# Nanobody edits against a MerR family transcriptional regulator

Target, a bacterial MerR family transcriptional regulator (possibly a single domain): MTQRRLSKAVGIGTASRLTDVEVHTLRYWEDEFGGLLDPIRTEGGQRRYRPEDIDLIERIKGLLRDEMLTIPGARRRLVEEAQAA

Starting nanobody, numbered sequentially along the chain: QVQLQESGGGLVQPGGSLRLSCAASGSTSSINMMGWYRQTPGNQRELVATISSGGRTYYADSLKGRFTISRENAENTVYLQMNSLKPEDTAIYYCKYRLIRRGDIFDDYWGQGTQVTVSS

The predicted pose of the binder on its target:
Amino acid sequence: MTQRRLSKAVGIGTASRLTDVEVHTLRYWEDEFGGLLDPIRTEGGQRRYRPEDIDLIERIKGLLRDEMLTIPGARRRLVEEAQAA
Amino acid sequence: QVQLQESGGGLVQPGGSLRLSCAASGSTSSINMMGWYRQTPGNQRELVATISSGGRTYYADSLKGRFTISRENAENTVYLQMNSLKPEDTAIYYCKYRLIRRGDIFDDYWGQGTQVTVSS
């Protein structure tokens, strides 16, 4: 199953298309949500987004673009959700 | 600099309706979001509803079906139609305006709030 999960990981361009989040925004969110949104890196240094990373990007979108939270507020909410789970 | 003018609050009996308005002026842009939040004493502000300049809406789950957010882009004005009001809807209602810049970098502005009181 580990190899199957890795084979489902996608590059940043595909992640951008799947989530409708621009590539530069995904890089920005990696910086702002470090420790939470941490895509894996290939040996060549390319970002790979697992399905759980895609789900997290969708959650970040909702917090910022639906609920209009600030980035610090969204980060705090995500930490709280993880602790409650 | 964006200024927000809220109106439409007041006292209403349970089951009644109110329509809140919030007009944005100043350094606005065509790409923005507006929304309504509410706050009771001793609690954090909670989301009521948001609407993008493109018309996409979002509602807090507990309020779905009773409240409707809408906007008039030519006037940079957002409305909140509140129907079937209950005493628990009593709160200060705040308008929020979000300028959206590249990469989800944004500037947020808040109104001063308008009191809604639902009581017999």
């Amino acid at each position: 199953m580990t190899q199957r999960r890795l084979s489902k990981a996608v590059g940043i361009g595909t992640a951008s298309r799947l989530t409708d989040v621009e590539v530069h925004t995904l890089r920005y969110w990696e910086d702002e949500f470090g420790g939470l949104l941490d895509p894996i890196r290939t040996e060549g240094g390319q970002r790979r987004y697992r399905p759980e990373d895609i789900d997290l990007i969708e959650r970040i979108k909702g917090l910022l673009r639906d609920e209009m939270l600030t980035i610090p507020g969204a980060r705090r909410r995500l930490v709280e959700e993880a602790q409650a789970a | 600099q964006v200024q927000l003018q809220e109106s439409g609050g007041g006292l209403v009996q349970p089951g009644g309706s109110l329509r809140l308005s919030c007009a944005a002026s100043g350094s606005t842009s065509s790409i923005n979001m507006m929304g309504w939040y509410r706050q009771t004493p001793g609690n954090q502000r909670e989301l009521v509803a948001t609407i993008s300049s493109g018309g996409r809406t979002y509602y807090a789950d507990s309020l779905k079906g009773r409240f409707t957010i809408s906007r008039e882009n030519a006037e940079n004005t957002v409305y909140l139609q509140m129907n079937s009001l209950k005493p628990e809807d009593t709160a200060i209602y705040y308008c929020k305006y979000r300028l959206i810049r590249r990469g989800d970098i944004f500037d947020d502005y808040w109104g001063q709030g308008t009191q809604v009181t639902v009581s017999s």

The structures and outcomes below are model predictions, and none has been checked by experiment.

## Variant 1: Y58Q/R98G

Problem: In the starting nanobody, the current lead, Y58 in CDR2 rests against target D66 and E67. R98 in CDR3 hydrogen-bonds to the backbone of target L64, M68 and L69 and leans on M68. What does Y58Q/R98G do?

Solution: Predicted affinity decreases sharply, and the model finds no reliable binding arrangement. Glutamine lacks the ring and glycine has no side chain to donate hydrogen bonds, so either loss could be responsible. The lead stays.

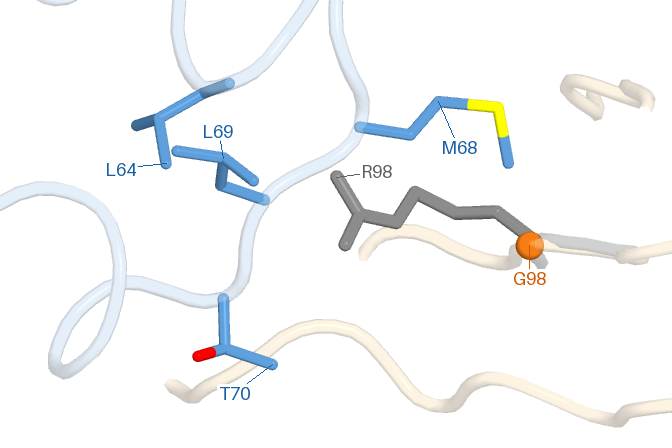
R98G overlaid on the lead's pose near target L64, M68, L69 and T70, with the old side chain gray, the new one orange and target residues blue. In every panel, a dashed line is a polar contact in that particular model; the discussion ignores those that don't recur across predictions.

## Variant 2: I105R/F106M

Problem: Neither I105 nor F106 in CDR3 touches the target consistently. How does I105R/F106M fare?

Solution: Computed binding goes up, making this the current lead. M106 settles against target I71, R105 finds no lasting partner, and nanobody D104 loses its salt bridge to target R65. Flexible methionine may suit the nonpolar I71, but the gain cannot be assigned to either edit alone.

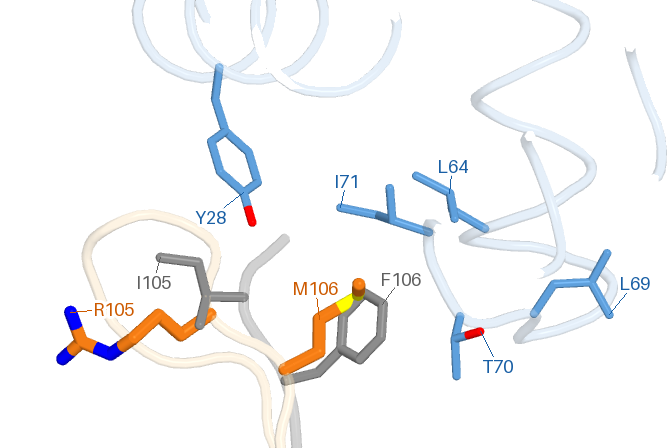
I105R/F106M with target Y28, L64, L69, T70 and I71.

## Variant 3: M106I

Problem: M106 lies against target I71. What happens with M106I, another nonpolar side chain?

Solution: Predicted binding is reduced, and methionine stays. I106 only grazes I71, probably because the shorter, branched side chain has less reach.

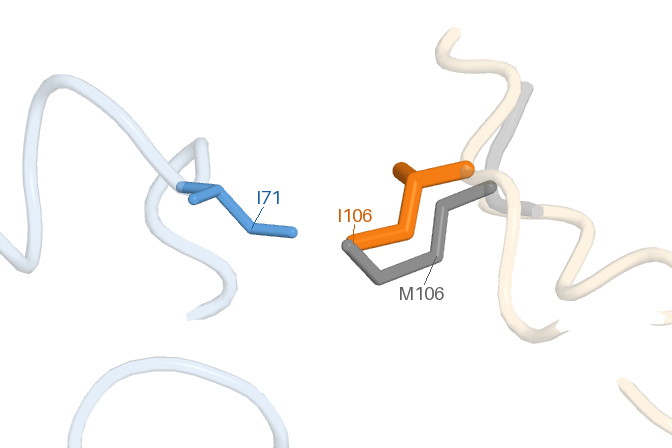
M106I beside target I71.

## Variant 4: K96V

Problem: K96 in CDR3 touches target M68 and hydrogen-bonds to its backbone. What is the effect of K96V?

Solution: The edit is predicted to stabilize the complex and joins the current lead. V96 gives up the hydrogen bond but keeps the contact with M68. A compact nonpolar group plausibly suits methionine better than lysine does, since burying a charge is costly.

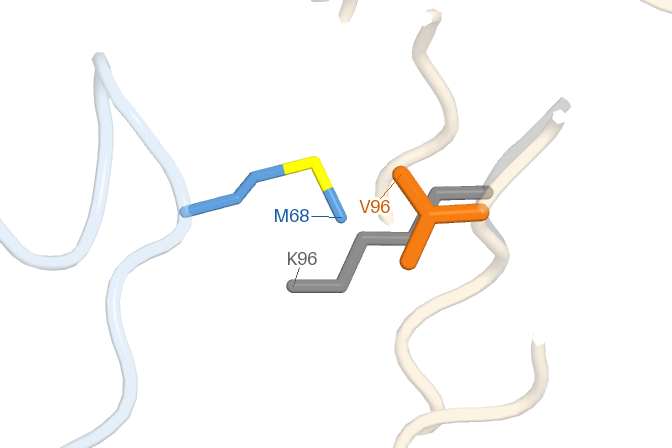
K96V beside target M68.

## Variant 5: D104G

Problem: D104 in CDR3 now hydrogen-bonds to target H24 and T25 and sits against T25 and Y28. How does D104G compare?

Solution: It comes out behind in the prediction and is dropped. G104 merely brushes T25 and Y28. Nanobody R105 picks up target Y28 and M106 picks up target L64, but these contacts apparently do not repay the lost hydrogen bonds.

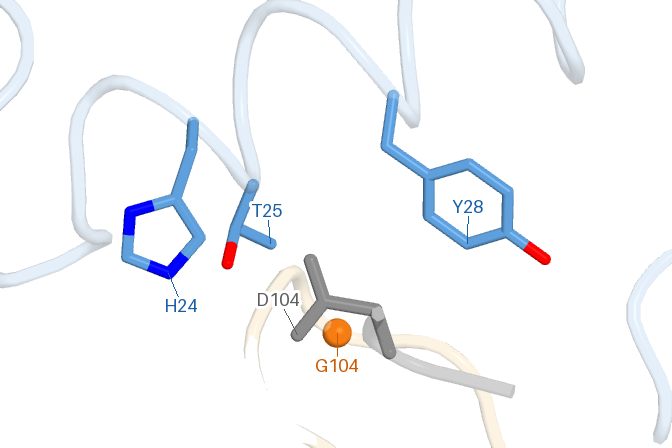
D104G with target H24, T25 and Y28.

## Variant 6: R102E

Problem: R102 in CDR3 has no regular partner on the target. What follows from reversing its charge with R102E?

Solution: Predicted binding is essentially unchanged, and the lead keeps R102. Glutamate also stays clear of the target, which suggests that charge matters little here.

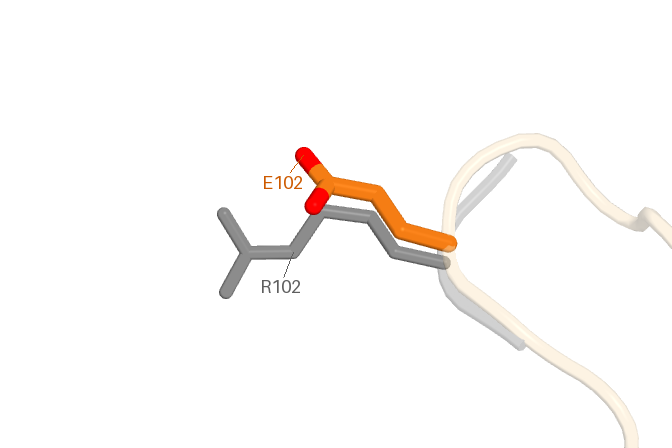
R102E, with no target residue close enough to be drawn.

## Variant 7: Y58T/G103A

Problem: Y58 lies along target D66 and E67, while G103 in CDR3 just skims target Y28. What does Y58T/G103A bring?

Solution: Computed binding goes down steeply, with no dependable placement of the nanobody, so neither edit is kept. Threonine offers much less surface than tyrosine, and alanine may restrict the loop. The two effects cannot be separated.

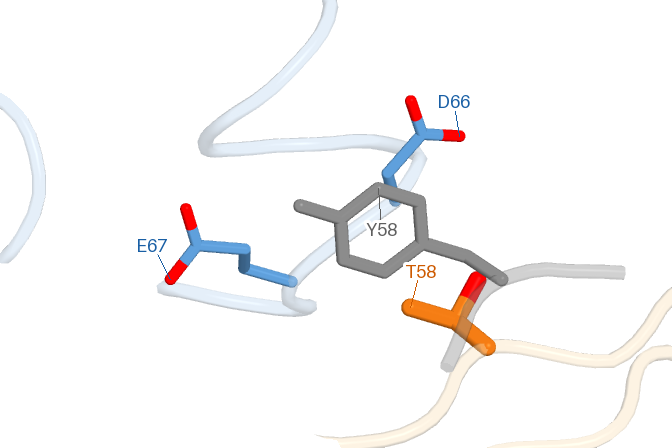
Y58T with target D66 and E67.

## Variant 8: D104S/D108E

Problem: D104 hydrogen-bonds to target H24 and T25 and touches Y28, while D108 in CDR3 has only glancing contact with target T70. How does D104S/D108E perform?

Solution: The pair is predicted to destabilize the complex greatly and is discarded. The model cannot settle on a bound structure. Serine may be a poor substitute for the carboxylate, but removing that side chain altogether cost less, so the longer E108 may contribute.

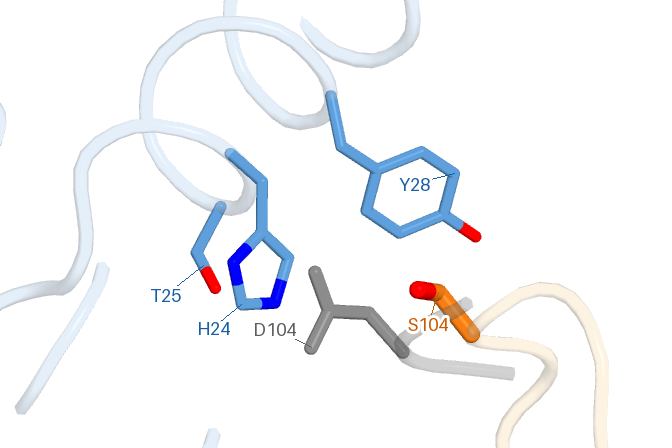
D104S overlaid on the lead's pose near target H24, T25 and Y28.

## Variant 9: V96A

Problem: V96 sits against target M68. What is the result of the smaller side chain in V96A?

Solution: Predicted affinity decreases by a wide margin, and valine remains. A96 hardly reaches M68, although nanobody M33 gains contact with target D66. Together with K96V, this suggests that the position needs enough nonpolar bulk to fill the space beside M68.

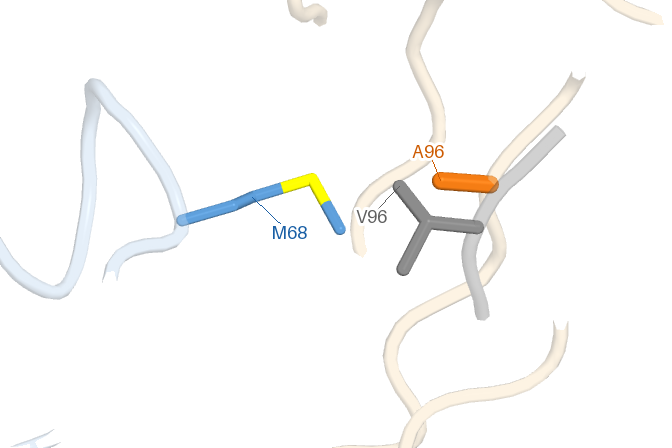
V96A beside target M68.

## Variant 10: Y58D/M106P

Problem: Y58 contacts target D66 and E67, and M106 contacts target I71. Where does Y58D/M106P rank?

Solution: Far behind the current lead in the prediction, without a trustworthy pose, so it is set aside. Aspartate would put a negative charge beside two acidic target residues, and proline could distort CDR3. Either might account for the result.

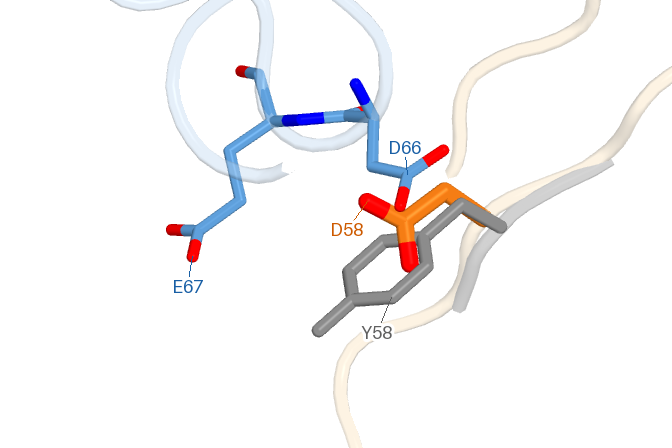
Y58D overlaid on the lead's pose near target D66 and E67.

## Variant 11: R98K

Problem: R98 hydrogen-bonds to the backbone of target L64, M68 and L69. What happens with R98K, which keeps the positive charge?

Solution: Predicted binding is drastically reduced, and the nanobody's position becomes uncertain. Arginine stays. Its flat guanidinium group can donate hydrogen bonds to several backbone carbonyls at once, a pattern that lysine's single amino group probably cannot reproduce. Charge alone appears insufficient.

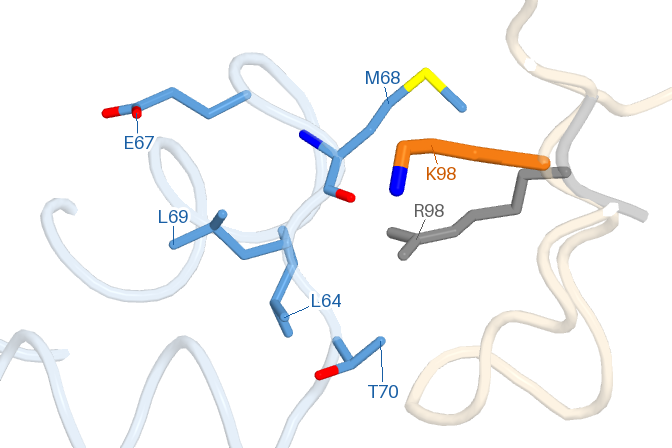
R98K overlaid on the lead's pose near target L64, E67, M68, L69 and T70.

## Variant 12: Y58R/R98I

Problem: Y58 covers target D66 and E67, and R98 engages the backbone of target L64, M68 and L69. What comes of Y58R/R98I?

Solution: Computed binding goes down heavily, no convincing complex emerges, and the lead holds. Isoleucine's side chain cannot form hydrogen bonds, which could be explanation enough. The effect of R58 cannot be read from this pair.

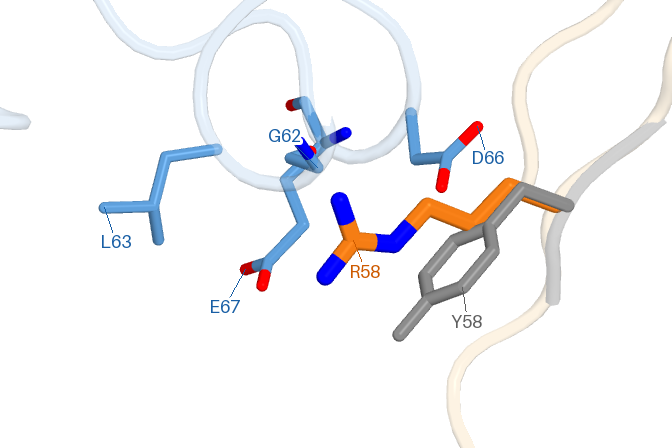
Y58R overlaid on the lead's pose near target G62, L63, D66 and E67.

## Variant 13: R98S/D108Y

Problem: R98 bonds to the backbone in and around target M68, while D108 lightly touches target T70. How does R98S/D108Y turn out?

Solution: Predicted affinity decreases steeply, leaving the binding mode unresolved, and both edits are dropped. Serine is probably too short to span arginine's partners, though the bulky Y108 could also interfere.

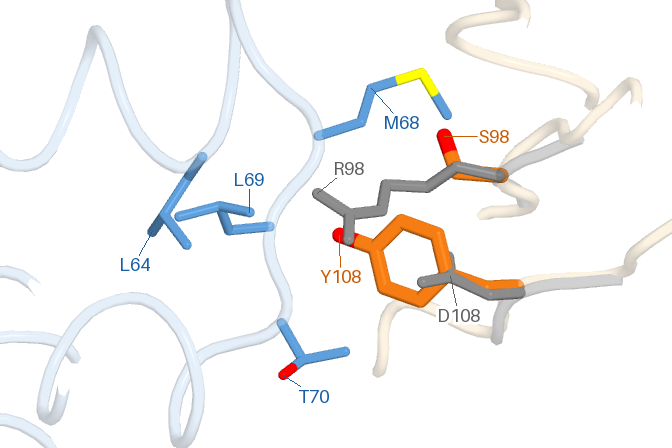
R98S/D108Y overlaid on the lead's pose near target L64, M68, L69 and T70.

## Variant 14: M33N

Problem: M33 in CDR1 nestles against target R65 and M68. What does the polar side chain of M33N do?

Solution: It is predicted to destabilize the complex strongly, so methionine is retained. N33 still touches M68 and trades its packing against R65 for a hydrogen bond to that residue's backbone. As at position 96, nonpolar surface seems worth more here than one hydrogen bond.

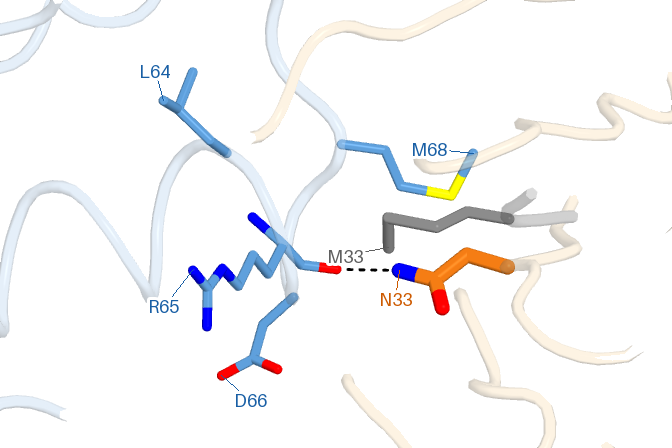
M33N with target L64, R65, D66 and M68.

## Variant 15: Y58R

Problem: The ring of Y58 rests on target D66 and E67. What does Y58R do on its own?

Solution: Predicted binding is greatly reduced, with no reliable docking, and tyrosine stays. A positive charge might seem to suit two acidic neighbours, but this edit alone is enough to upset the modelled complex. The site probably depends more on the ring's broad, rigid shape than on charge pairing.

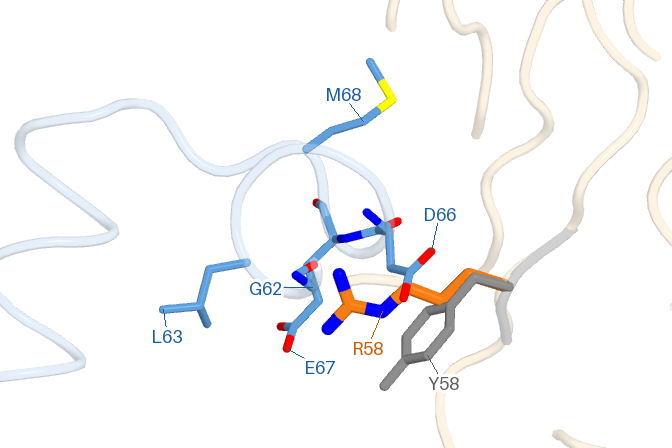
Y58R overlaid on the lead's pose near target G62, L63, D66, E67 and M68.

## Variant 16: R98G/G103D

Problem: R98 hydrogen-bonds to the backbone of target L64, M68 and L69, and G103 grazes target Y28. How does R98G/G103D compare?

Solution: It comes out far behind in the prediction, lacks a well-defined pose and is not adopted. Losing arginine's hydrogen bonds is a likely cause, given R98K, while the role of D103 remains unknown.

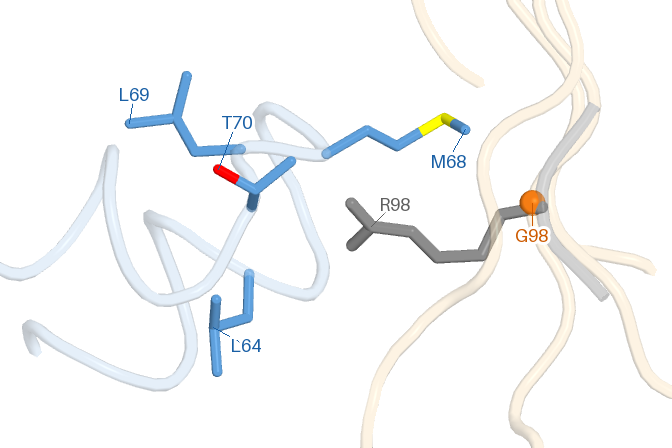
R98G overlaid on the lead's pose near target L64, M68, L69 and T70.

## Variant 17: T50V

Problem: T50 in CDR2 hydrogen-bonds to the backbone of target D66 and touches M68. What is the effect of T50V, which swaps a hydroxyl for a methyl?

Solution: Computed binding goes down sharply, and the model no longer places the nanobody with confidence. Threonine is kept. Because the two side chains are so similar in shape, the missing hydrogen bond is the likeliest cause.

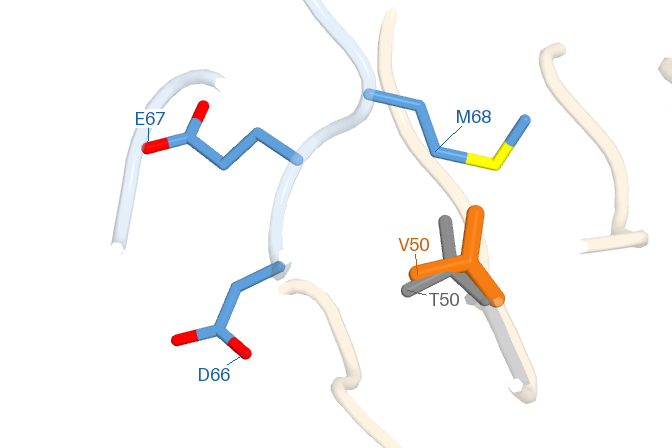
T50V overlaid on the lead's pose near target D66, E67 and M68.

## Variant 18: M33V/G103A

Problem: M33 lies against target R65 and M68, and G103 makes faint contact with target Y28. What does M33V/G103A yield?

Solution: A large decrease in predicted affinity and no dependable bound structure, so the lead is unchanged. Valine is nonpolar but may lack methionine's reach. G103A, never tried alone, could share the responsibility.

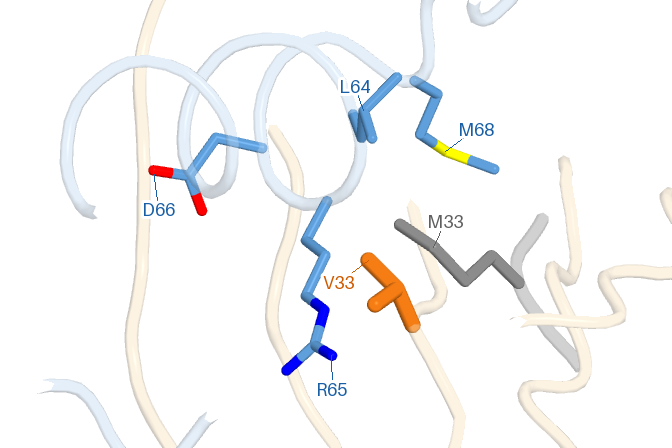
M33V with target L64, R65, D66 and M68.

## Variant 19: G54R/M106F

Problem: G54 in CDR2 makes no lasting contact with the target, and M106 touches target I71. What happens with G54R/M106F, which restores the original phenylalanine?

Solution: Predicted binding is improved, and this becomes the current lead. F106 rests on target T70, while R54 has no consistent partner. Nanobody D104 regains its salt bridge to target R65 and leaves target Y28, which nanobody R105 now contacts. This rearrangement of CDR3 may explain the gain, but neither edit can be credited separately.

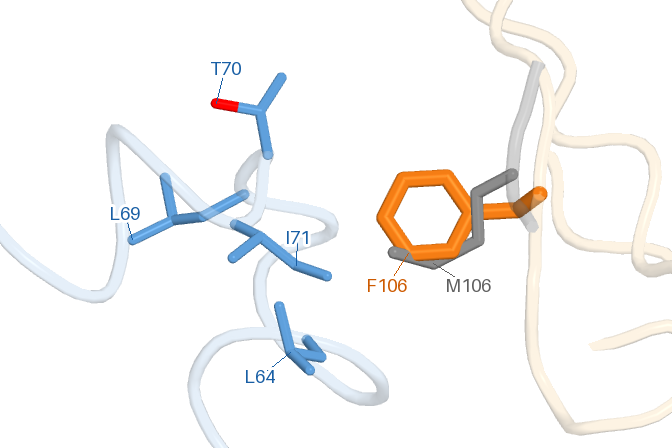
M106F with target L64, L69, T70 and I71.

## The best design

Variant 19 is the best overall, far ahead of the start in predicted binding and with a confidently modelled interface. It differs from the start by G54R/K96V/I105R, of which only K96V was tried alone.

Final sequence: QVQLQESGGGLVQPGGSLRLSCAASGSTSSINMMGWYRQTPGNQRELVATISSRGRTYYADSLKGRFTISRENAENTVYLQMNSLKPEDTAIYYCVYRLIRRGDRFDDYWGQGTQVTVSS

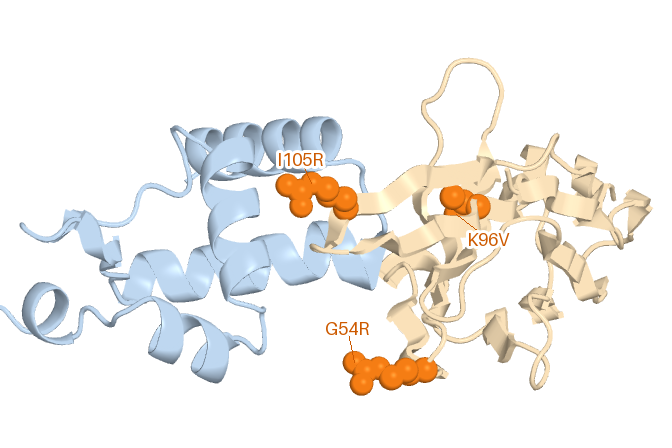
The whole final complex, with the target pale blue, the nanobody pale orange and side chains that differ from the start as orange spheres.

## What this target wants from a binder

The predictions favor a binder that grips target L64 to L69, where a helix runs into a loop. Around target M68, they favor nonpolar side chains of sufficient size: methionine at nanobody position 33 and valine at 96. The target's backbone calls for precisely placed hydrogen-bond donors, arginine at 98 and threonine at 50, and target D66 and E67 are best covered by tyrosine at 58. Nanobody Y37 and L47 also contact target E67, and nanobody R56 forms a salt bridge with target D66, though these three were never varied.

At the edge of the site, the predictions favor aspartate at 104, bonding to target T25 and R65. Position 106 accommodates methionine against target I71 or phenylalanine against target T70, while 102 tolerates either charge.

Edits to avoid are those that shrink V96, remove the side chain of D104, shorten 106 to isoleucine, make 33 polar or replace the ring of Y58. Even the conservative-looking R98K and T50V carry large predicted costs.